# Side-chain chemistry at a minibinder interface with a DUF2288 protein

A protein surface that mixes hydrophobic and charged side chains poses a problem of compromise: a binder must cover the nonpolar groups without stranding the polar ones away from water. The target here, a DUF2288 domain-containing protein from Pseudomonadota, presents such a surface, built from helices, strands and loops. All structures and binding outcomes described below come from computation, not from measurement.

Target sequence: MTDQQKVPLAQKLNLETAQISWKELEPYFAGGKLICVSSDLDMLIVAEQIVADNAPVMKGWMAEEKVGQVSDEQAMRWSADNTLLWAVVIKPWILVQERSTY

Starting minibinder, 93 residues: DDDDDDDLLKLQFAIFMRNVRRFLEEYGIDEEEIEEFLEQLEEIFERVRKGEDVEEAEEEFYEVLESVFDEKGIDEDEYADLYYIFVNIIRRQ

Here is the predicted structure of the unmutated complex.
Amino acid sequence: MTDQQKVPLAQKLNLETAQISWKELEPYFAGGKLICVSSDLDMLIVAEQIVADNAPVMKGWMAEEKVGQVSDEQAMRWSADNTLLWAVVIKPWILVQERSTY
Amino acid sequence: DDDDDDDLLKLQFAIFMRNVRRFLEEYGIDEEEIEEFLEQLEEIFERVRKGEDVEEAEEEFYEVLESVFDEKGIDEDEYADLYYIFVNIIRRQ
């Protein structure tokens, strides 16, 4: 009855994004797999550009320090509170983002 | 190589499980029923990781989804995305 159609990329990414505790993410930080996304950006839009292999856009965000590796300072802060972070797996990376207060 | 891919697959599945729980909660499904569903899903996932045919796992997951949602009168269109996301995860896409 229902065709096995591909889920639109944006809808797929939304269903594959969840709040994950730092304790669960920490092994991936140690493996260098975490990419921090600034709260100024929509993480799903960043994920879409990675899937699209849009190197110019990614380089721009990295130069502006809006996308980059999780720093040791961030890791220490998140470890202290076992912070819940938005996370999505975009192989070979895991994108993480702090929750917005507004 | 296989270890890295397996670790990411497990994280993808863990994230999916959290979204499934939230989805079921939004439809008012009680916690005991949710836990049974998640246990079945986890068992299916583990069998796939151990080499079970993915097509059988896909059919089994659809049947579990159908059993939970048809009882509640929820249209297939509302839960079909869960099925397709599961398919993508176990086919490692």

The binder meets the target through its helices 1 and 4. Each variant carries mutations in the binder and is compared with the parent sequence, the best design up to that point.

## Helix 1 and the target's aromatic and charged residues

Mutating aspartate 7 to tryptophan is predicted to weaken binding greatly. The binder's Asp7 hydrogen-bonds through its backbone to target Tyr28, whereas the variant has no reliably modelled position on the target. A backbone bond needs no particular side chain, so the cause may be the indole's bulk or the lost charge.

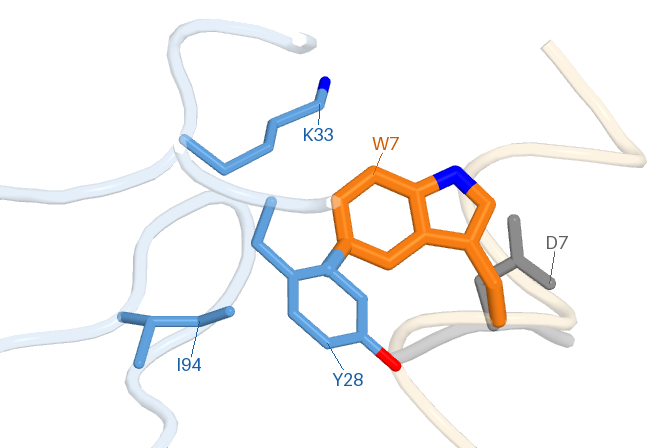
Aspartate 7 to tryptophan beside target Tyr28, Lys33 and Ile94, with the old side chain in gray, the new one in orange and target residues in blue. Throughout, dashed lines are the polar contacts of just the one model drawn; the text follows the consensus of the predictions, so the two can differ.

With glutamine 12 to tyrosine, predicted affinity again decreases sharply. The binder's Gln12 lies against target Val89, and the variant's placement is uncertain. A rigid ring may fit poorly where a flexible polar chain is accommodated.

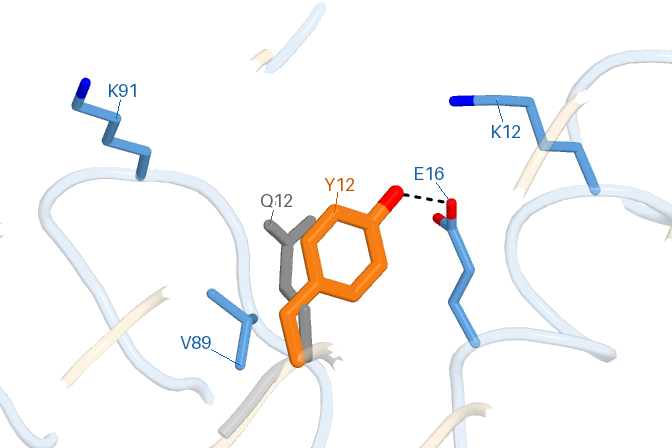
Glutamine 12 to tyrosine, with target Lys12, Glu16, Val89 and Lys91.

A variant combining aspartate 5 to arginine, aspartate 7 to glutamate and leucine 8 to isoleucine comes out behind in the prediction. The charge reversal at binder position 5 removes a salt bridge to target Lys91, while Glu7 keeps the backbone bond. The binder's Ile8 still touches target Tyr28 and Ile94 but exchanges Pro92 for Lys33. New contacts, from binder Gln12 to target Lys91 and binder Ile15 to target Ala87, apparently do not compensate, although no single mutation can be blamed.

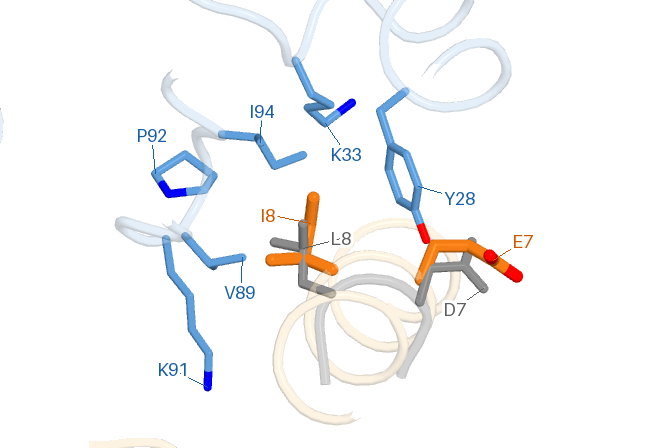
Leucine 8 to isoleucine and aspartate 7 to glutamate, with target Tyr28, Lys33, Pro92 and Ile94.

Glutamine 12 to serine, arginine 18 to valine and arginine 92 to methionine together give what is expected to be a much weaker binder, with no dependable bound structure. In the parent, Arg18 rests on target Ala18 and Ile20 and forms a salt bridge with Glu24, which valine cannot do. Serine may also be too short to reach target Val89, while the binder's Arg92 only grazes target Lys91 to begin with.

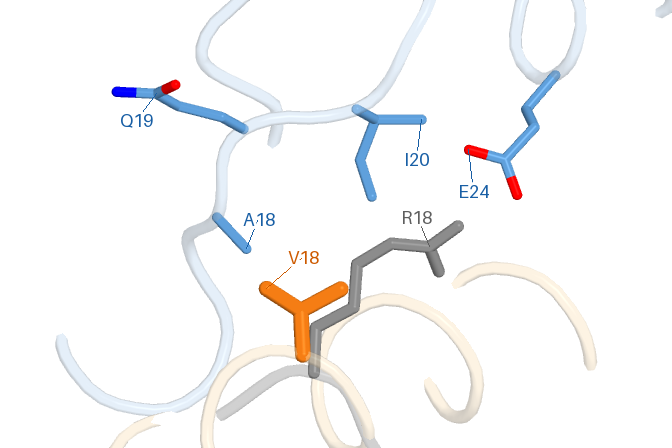
Arginine 18 to valine, with target Ala18, Ile20 and Glu24.

## Helix 4 and the middle of helix 1

Aspartate 81 to proline leaves predicted affinity essentially unchanged. The binder gives up a hydrogen bond to target Gln11, and the proline ring settles against Val7 and Gln11 instead, perhaps an even exchange. The parent sequence is kept.

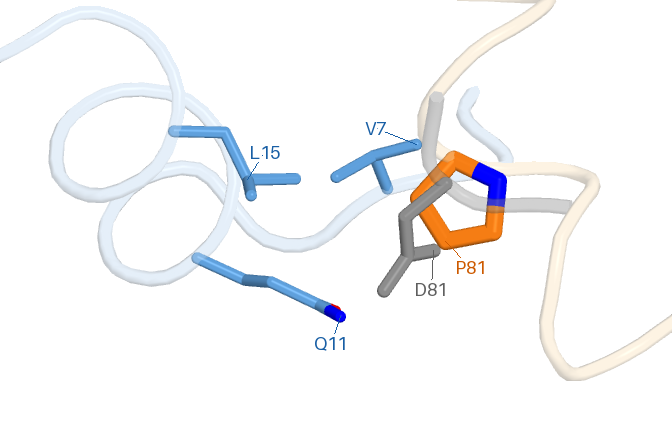
Aspartate 81 to proline, with target Val7, Gln11 and Leu15.

The combination of leucine 11 to tyrosine, isoleucine 15 to threonine and tyrosine 84 to aspartate is predicted to bind far more weakly, and its docking is unresolved. In the parent, Leu11 sits among target Tyr28, Val89 and Ile94, Ile15 covers the target from Glu16 to Ala18 along with Ile20, and Tyr84 leans on target Val7. Each replacement adds polarity to a largely nonpolar contact, so any could contribute.

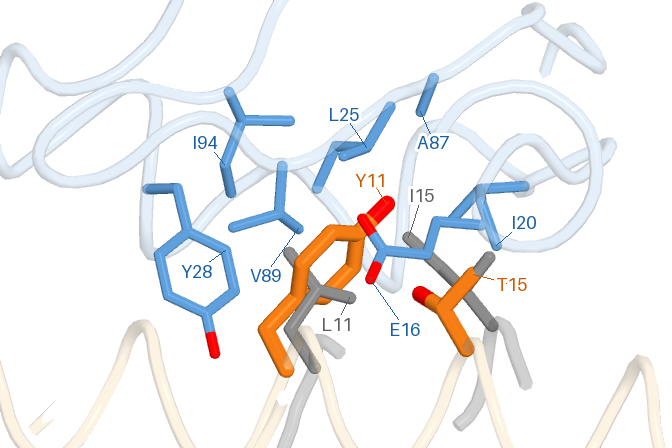
Leucine 11 to tyrosine and isoleucine 15 to threonine, with target Ile20, Tyr28, Val89 and Ile94.

Arginine 18 to tryptophan, made alone, comes out far behind in the prediction. No trustworthy complex emerges. Tryptophan offers ample nonpolar surface for target Ala18 and Ile20 but no charge for Glu24, suggesting that, as with valine, hydrophobicity cannot replace arginine's reach and charge.

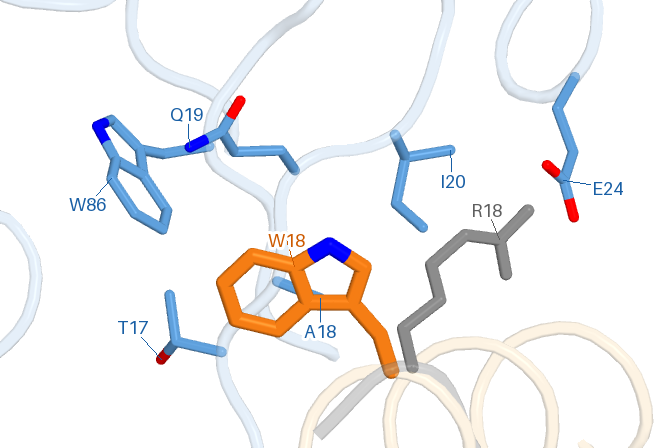
Arginine 18 to tryptophan, with target Ala18, Ile20 and Glu24.

Predicted affinity falls steeply when aspartate 4 to glutamine, leucine 11 to arginine and isoleucine 85 to glutamate are combined. The variant cannot be placed with confidence. It lacks the charge with which binder Asp4 pairs with target Lys33, and it adds charges at two packing positions, including Ile85, which lies against target Lys12, Leu15 and Glu16.

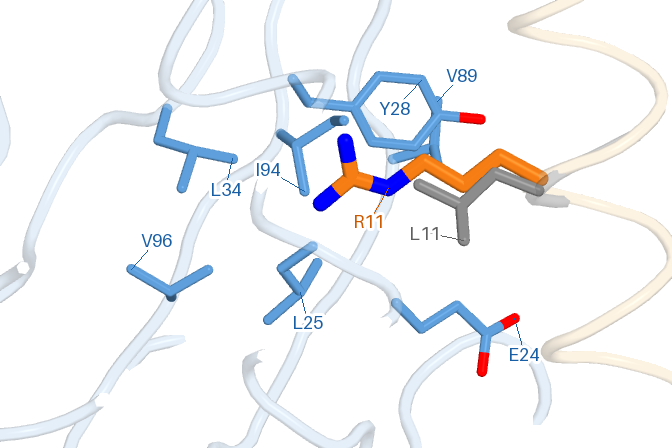
Leucine 11 to arginine, laid onto the earlier design's pose, with target Leu25, Tyr28, Val89 and Ile94.

Leucine 11 to arginine by itself is also predicted to weaken binding severely, so this mutation could account for the preceding result. The bound structure remains doubtful, but the hydrophobic patch of target Tyr28, Val89 and Ile94 probably cannot repay the cost of removing a guanidinium group from water.

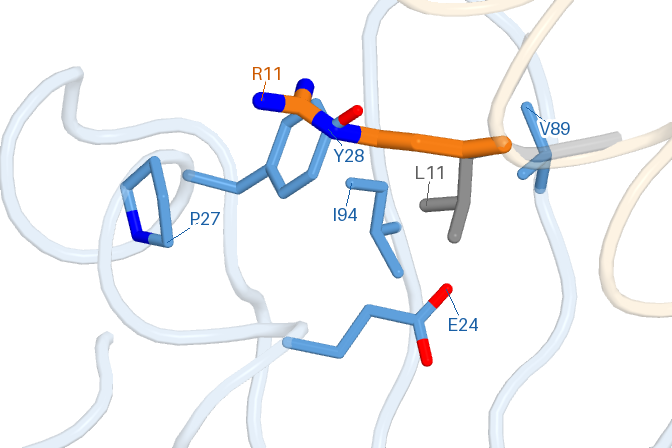
Leucine 11 to arginine as a single mutation, laid onto the earlier design's pose, with target Tyr28, Val89 and Ile94.

A variant with leucine 11 to glutamate, isoleucine 85 to methionine and glutamine 93 to glutamate is expected to be a far weaker binder. It too lacks a credible docking. A carboxylate in place of the binder's Leu11 is the likeliest cause, as it faces the same hydrophobic patch, though the methionine may also disturb packing on target Leu15.

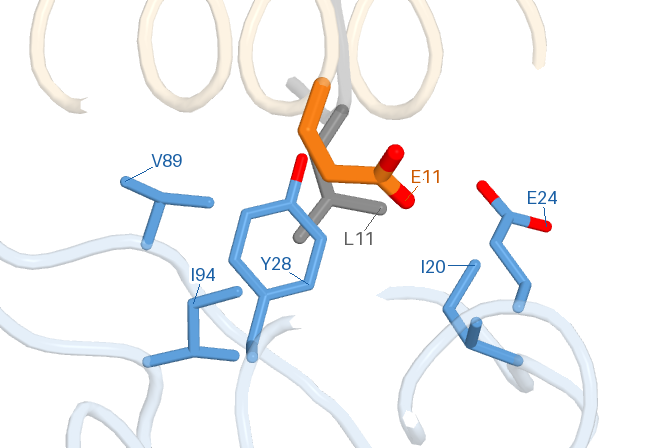
Leucine 11 to glutamate, with target Tyr28, Val89 and Ile94.

Aspartate 7 to phenylalanine, arginine 18 to histidine and isoleucine 85 to aspartate jointly produce a large decrease in predicted affinity and leave the binding mode undefined. Binder position 7 again receives an aromatic ring, the short and mostly neutral histidine is a poor partner for target Glu24, and aspartate brings like charge near target Glu16. These possible effects cannot be separated.

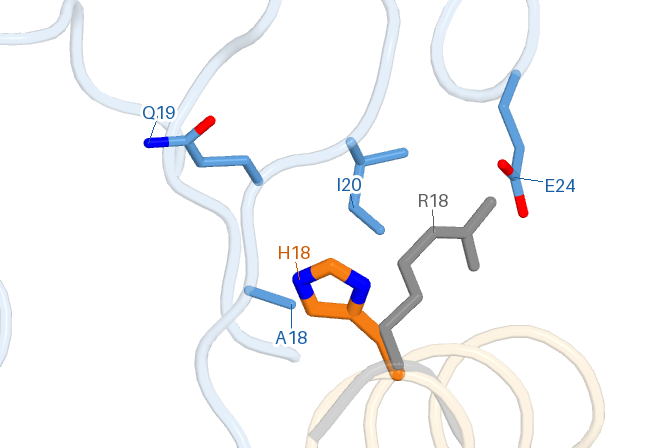
Arginine 18 to histidine, laid onto the earlier design's pose, with target Ala18, Ile20 and Glu24.

## The two ends of the binder

Glutamine 93 to glutamate alone makes no appreciable difference to predicted binding. The binder's terminal Gln93 only brushes target Lys12, and glutamate forms no lasting contact, so this position appears to lie outside the working interface. The mutation is not retained.

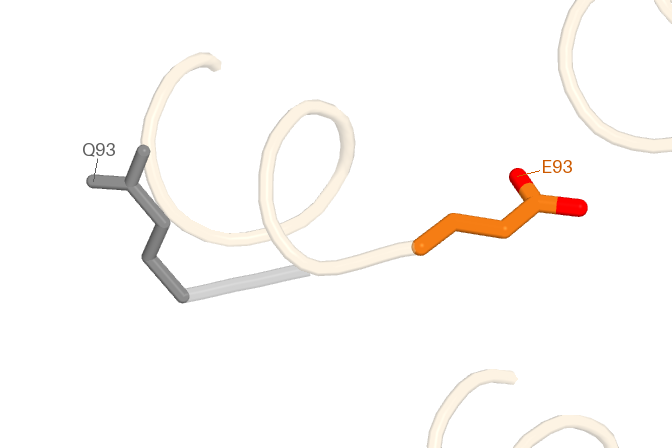
Glutamine 93 to glutamate, with the old binder laid onto the new pose and no target residue near enough to be drawn.

With leucine 8 to lysine, the binder is predicted to bind much more weakly. Its Leu8 nestles against target Tyr28, Pro92 and Ile94, whereas the variant finds no convincing orientation. Lysine would put a charge on this nonpolar surface, near target Lys33 and Lys91, which plausibly adds repulsion to the lost packing.

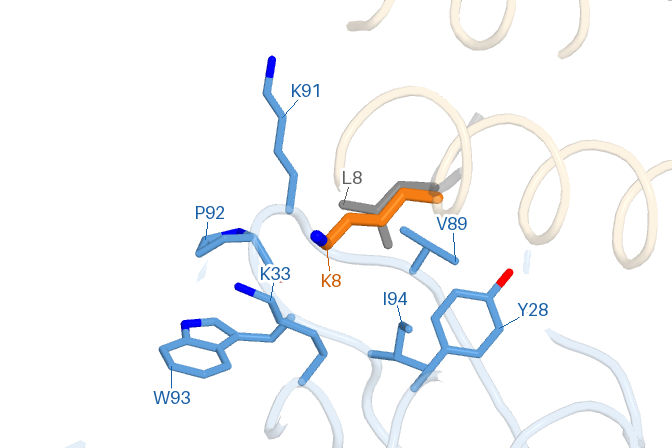
Leucine 8 to lysine, with target Tyr28, Lys33, Lys91, Pro92 and Ile94.

## The target's strands and the adjoining helix

Isoleucine 15 to leucine is predicted to strengthen binding greatly. The new side chain keeps target Ala18 and Ile20 but leaves Glu16 and Thr17 for Ala87 and Val88. The two residues are isomers, so shape is the probable explanation: branching one carbon farther from the backbone seems to let leucine reach a more hydrophobic part of the strands. This variant becomes the parent sequence.

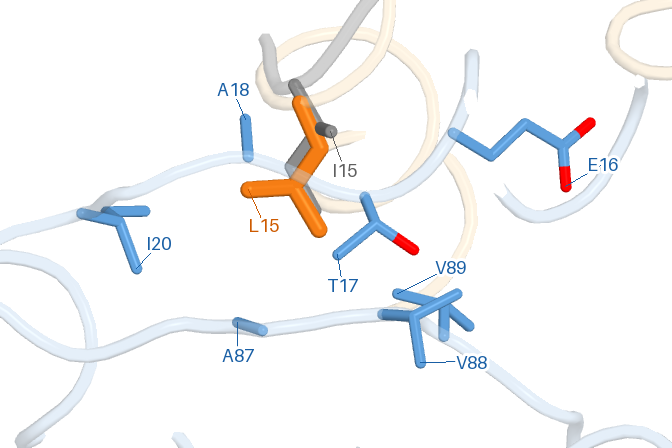
Isoleucine 15 to leucine, with target Ala18, Ile20, Ala87 and Val88.

On this new parent, asparagine 19 to phenylalanine comes out behind in the prediction. The binder's Asn19 hydrogen-bonds to the backbone of target Leu15 and Thr17, while phenylalanine retains only the packing on target Leu15. Elsewhere, binder Gln12 gains a hydrogen bond to target Glu16 and binder Leu8 loses touch with target Lys33. Leaving the target's backbone without its amide partner is the likely cost.

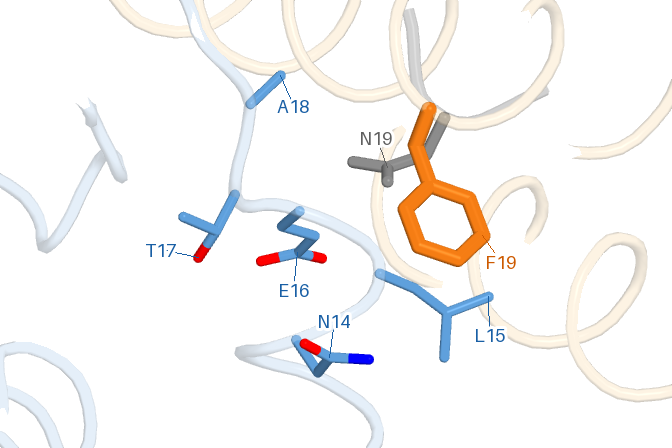
Asparagine 19 to phenylalanine, with target Leu15, Glu16 and Thr17.

Aspartate 81 to proline, repeated on the new parent, comes out about level in the prediction. Here Asp81 both touches target Val7 and hydrogen-bonds to Gln11, while proline only rests against Gln11. That bond again seems dispensable, but aspartate stays in the parent sequence.

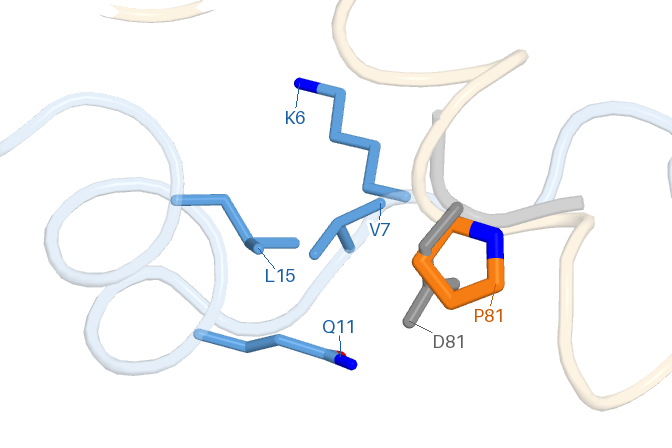
Aspartate 81 to proline on the new parent, with target Val7 and Gln11.

Predicted affinity increases with glutamine 12 to arginine, glutamate 60 to isoleucine and leucine 82 to tyrosine together. The binder's Arg12 keeps the contact with target Val89 and adds packing and a salt bridge with Glu16, despite the nearby positive charge of target Lys12. Unlike tyrosine or serine, arginine is both long and flexible. The binder's Tyr82 reaches target Leu15, which Leu82 does not steadily do, while position 60 stays clear of the target. Either new interaction could explain the gain, and all three mutations are carried forward.

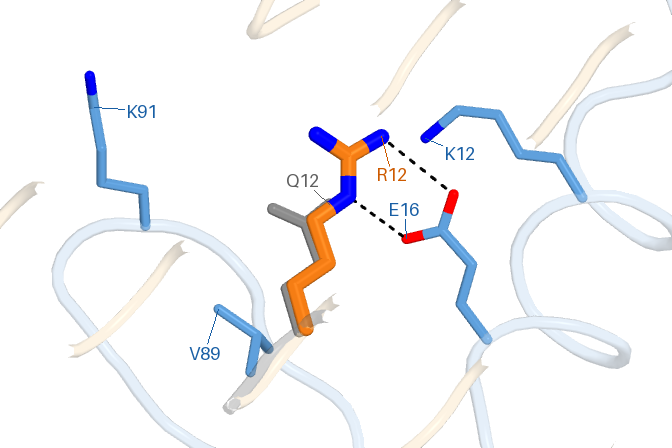
Glutamine 12 to arginine, with target Lys12, Glu16, Val89 and Lys91.

## The interface as a whole

The best design carries isoleucine 15 to leucine, glutamine 12 to arginine, glutamate 60 to isoleucine and leucine 82 to tyrosine. Its interface is modelled with confidence, and it is predicted to bind far more tightly than the starting design.

Final sequence: DDDDDDDLLKLRFALFMRNVRRFLEEYGIDEEEIEEFLEQLEEIFERVRKGEDVEEAEEIFYEVLESVFDEKGIDEDEYADYYYIFVNIIRRQ

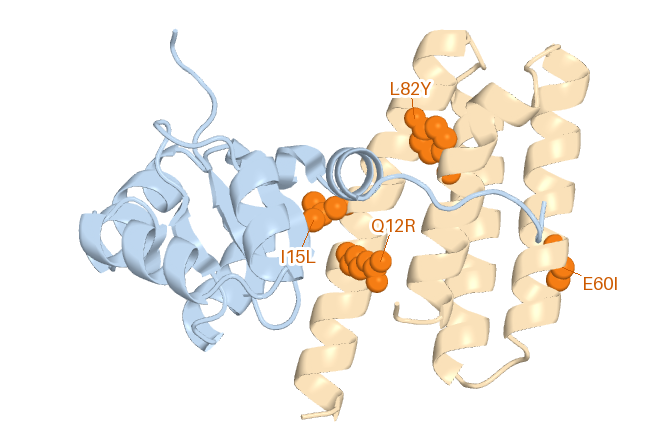
The final complex, with the target in pale blue, the binder in pale orange and side chains that differ from the start as orange spheres.

The predictions favor a hydrophobic ridge along binder helix 1: leucines at positions 8 and 11 against target Tyr28, Val89 and Ile94, and leucine at 15 against target Ala18, Ile20, Ala87 and Val88. Beside it, they favor binder Arg18 for target Glu24 and binder Asn19 for the backbone of target Leu15 and Thr17.

Support is less direct, coming only from combined mutations, for binder Arg12 opposite target Glu16, acidic binder residues near target Lys33 and Lys91, and nonpolar or aromatic side chains at binder positions 82, 84 and 85 over target Val7 and Leu15. Binder positions 81 and 93 tolerate the changes tried. The predictions argue against charge on the leucine ridge, and against aromatic rings at binder positions 7, 12, 18 and 19.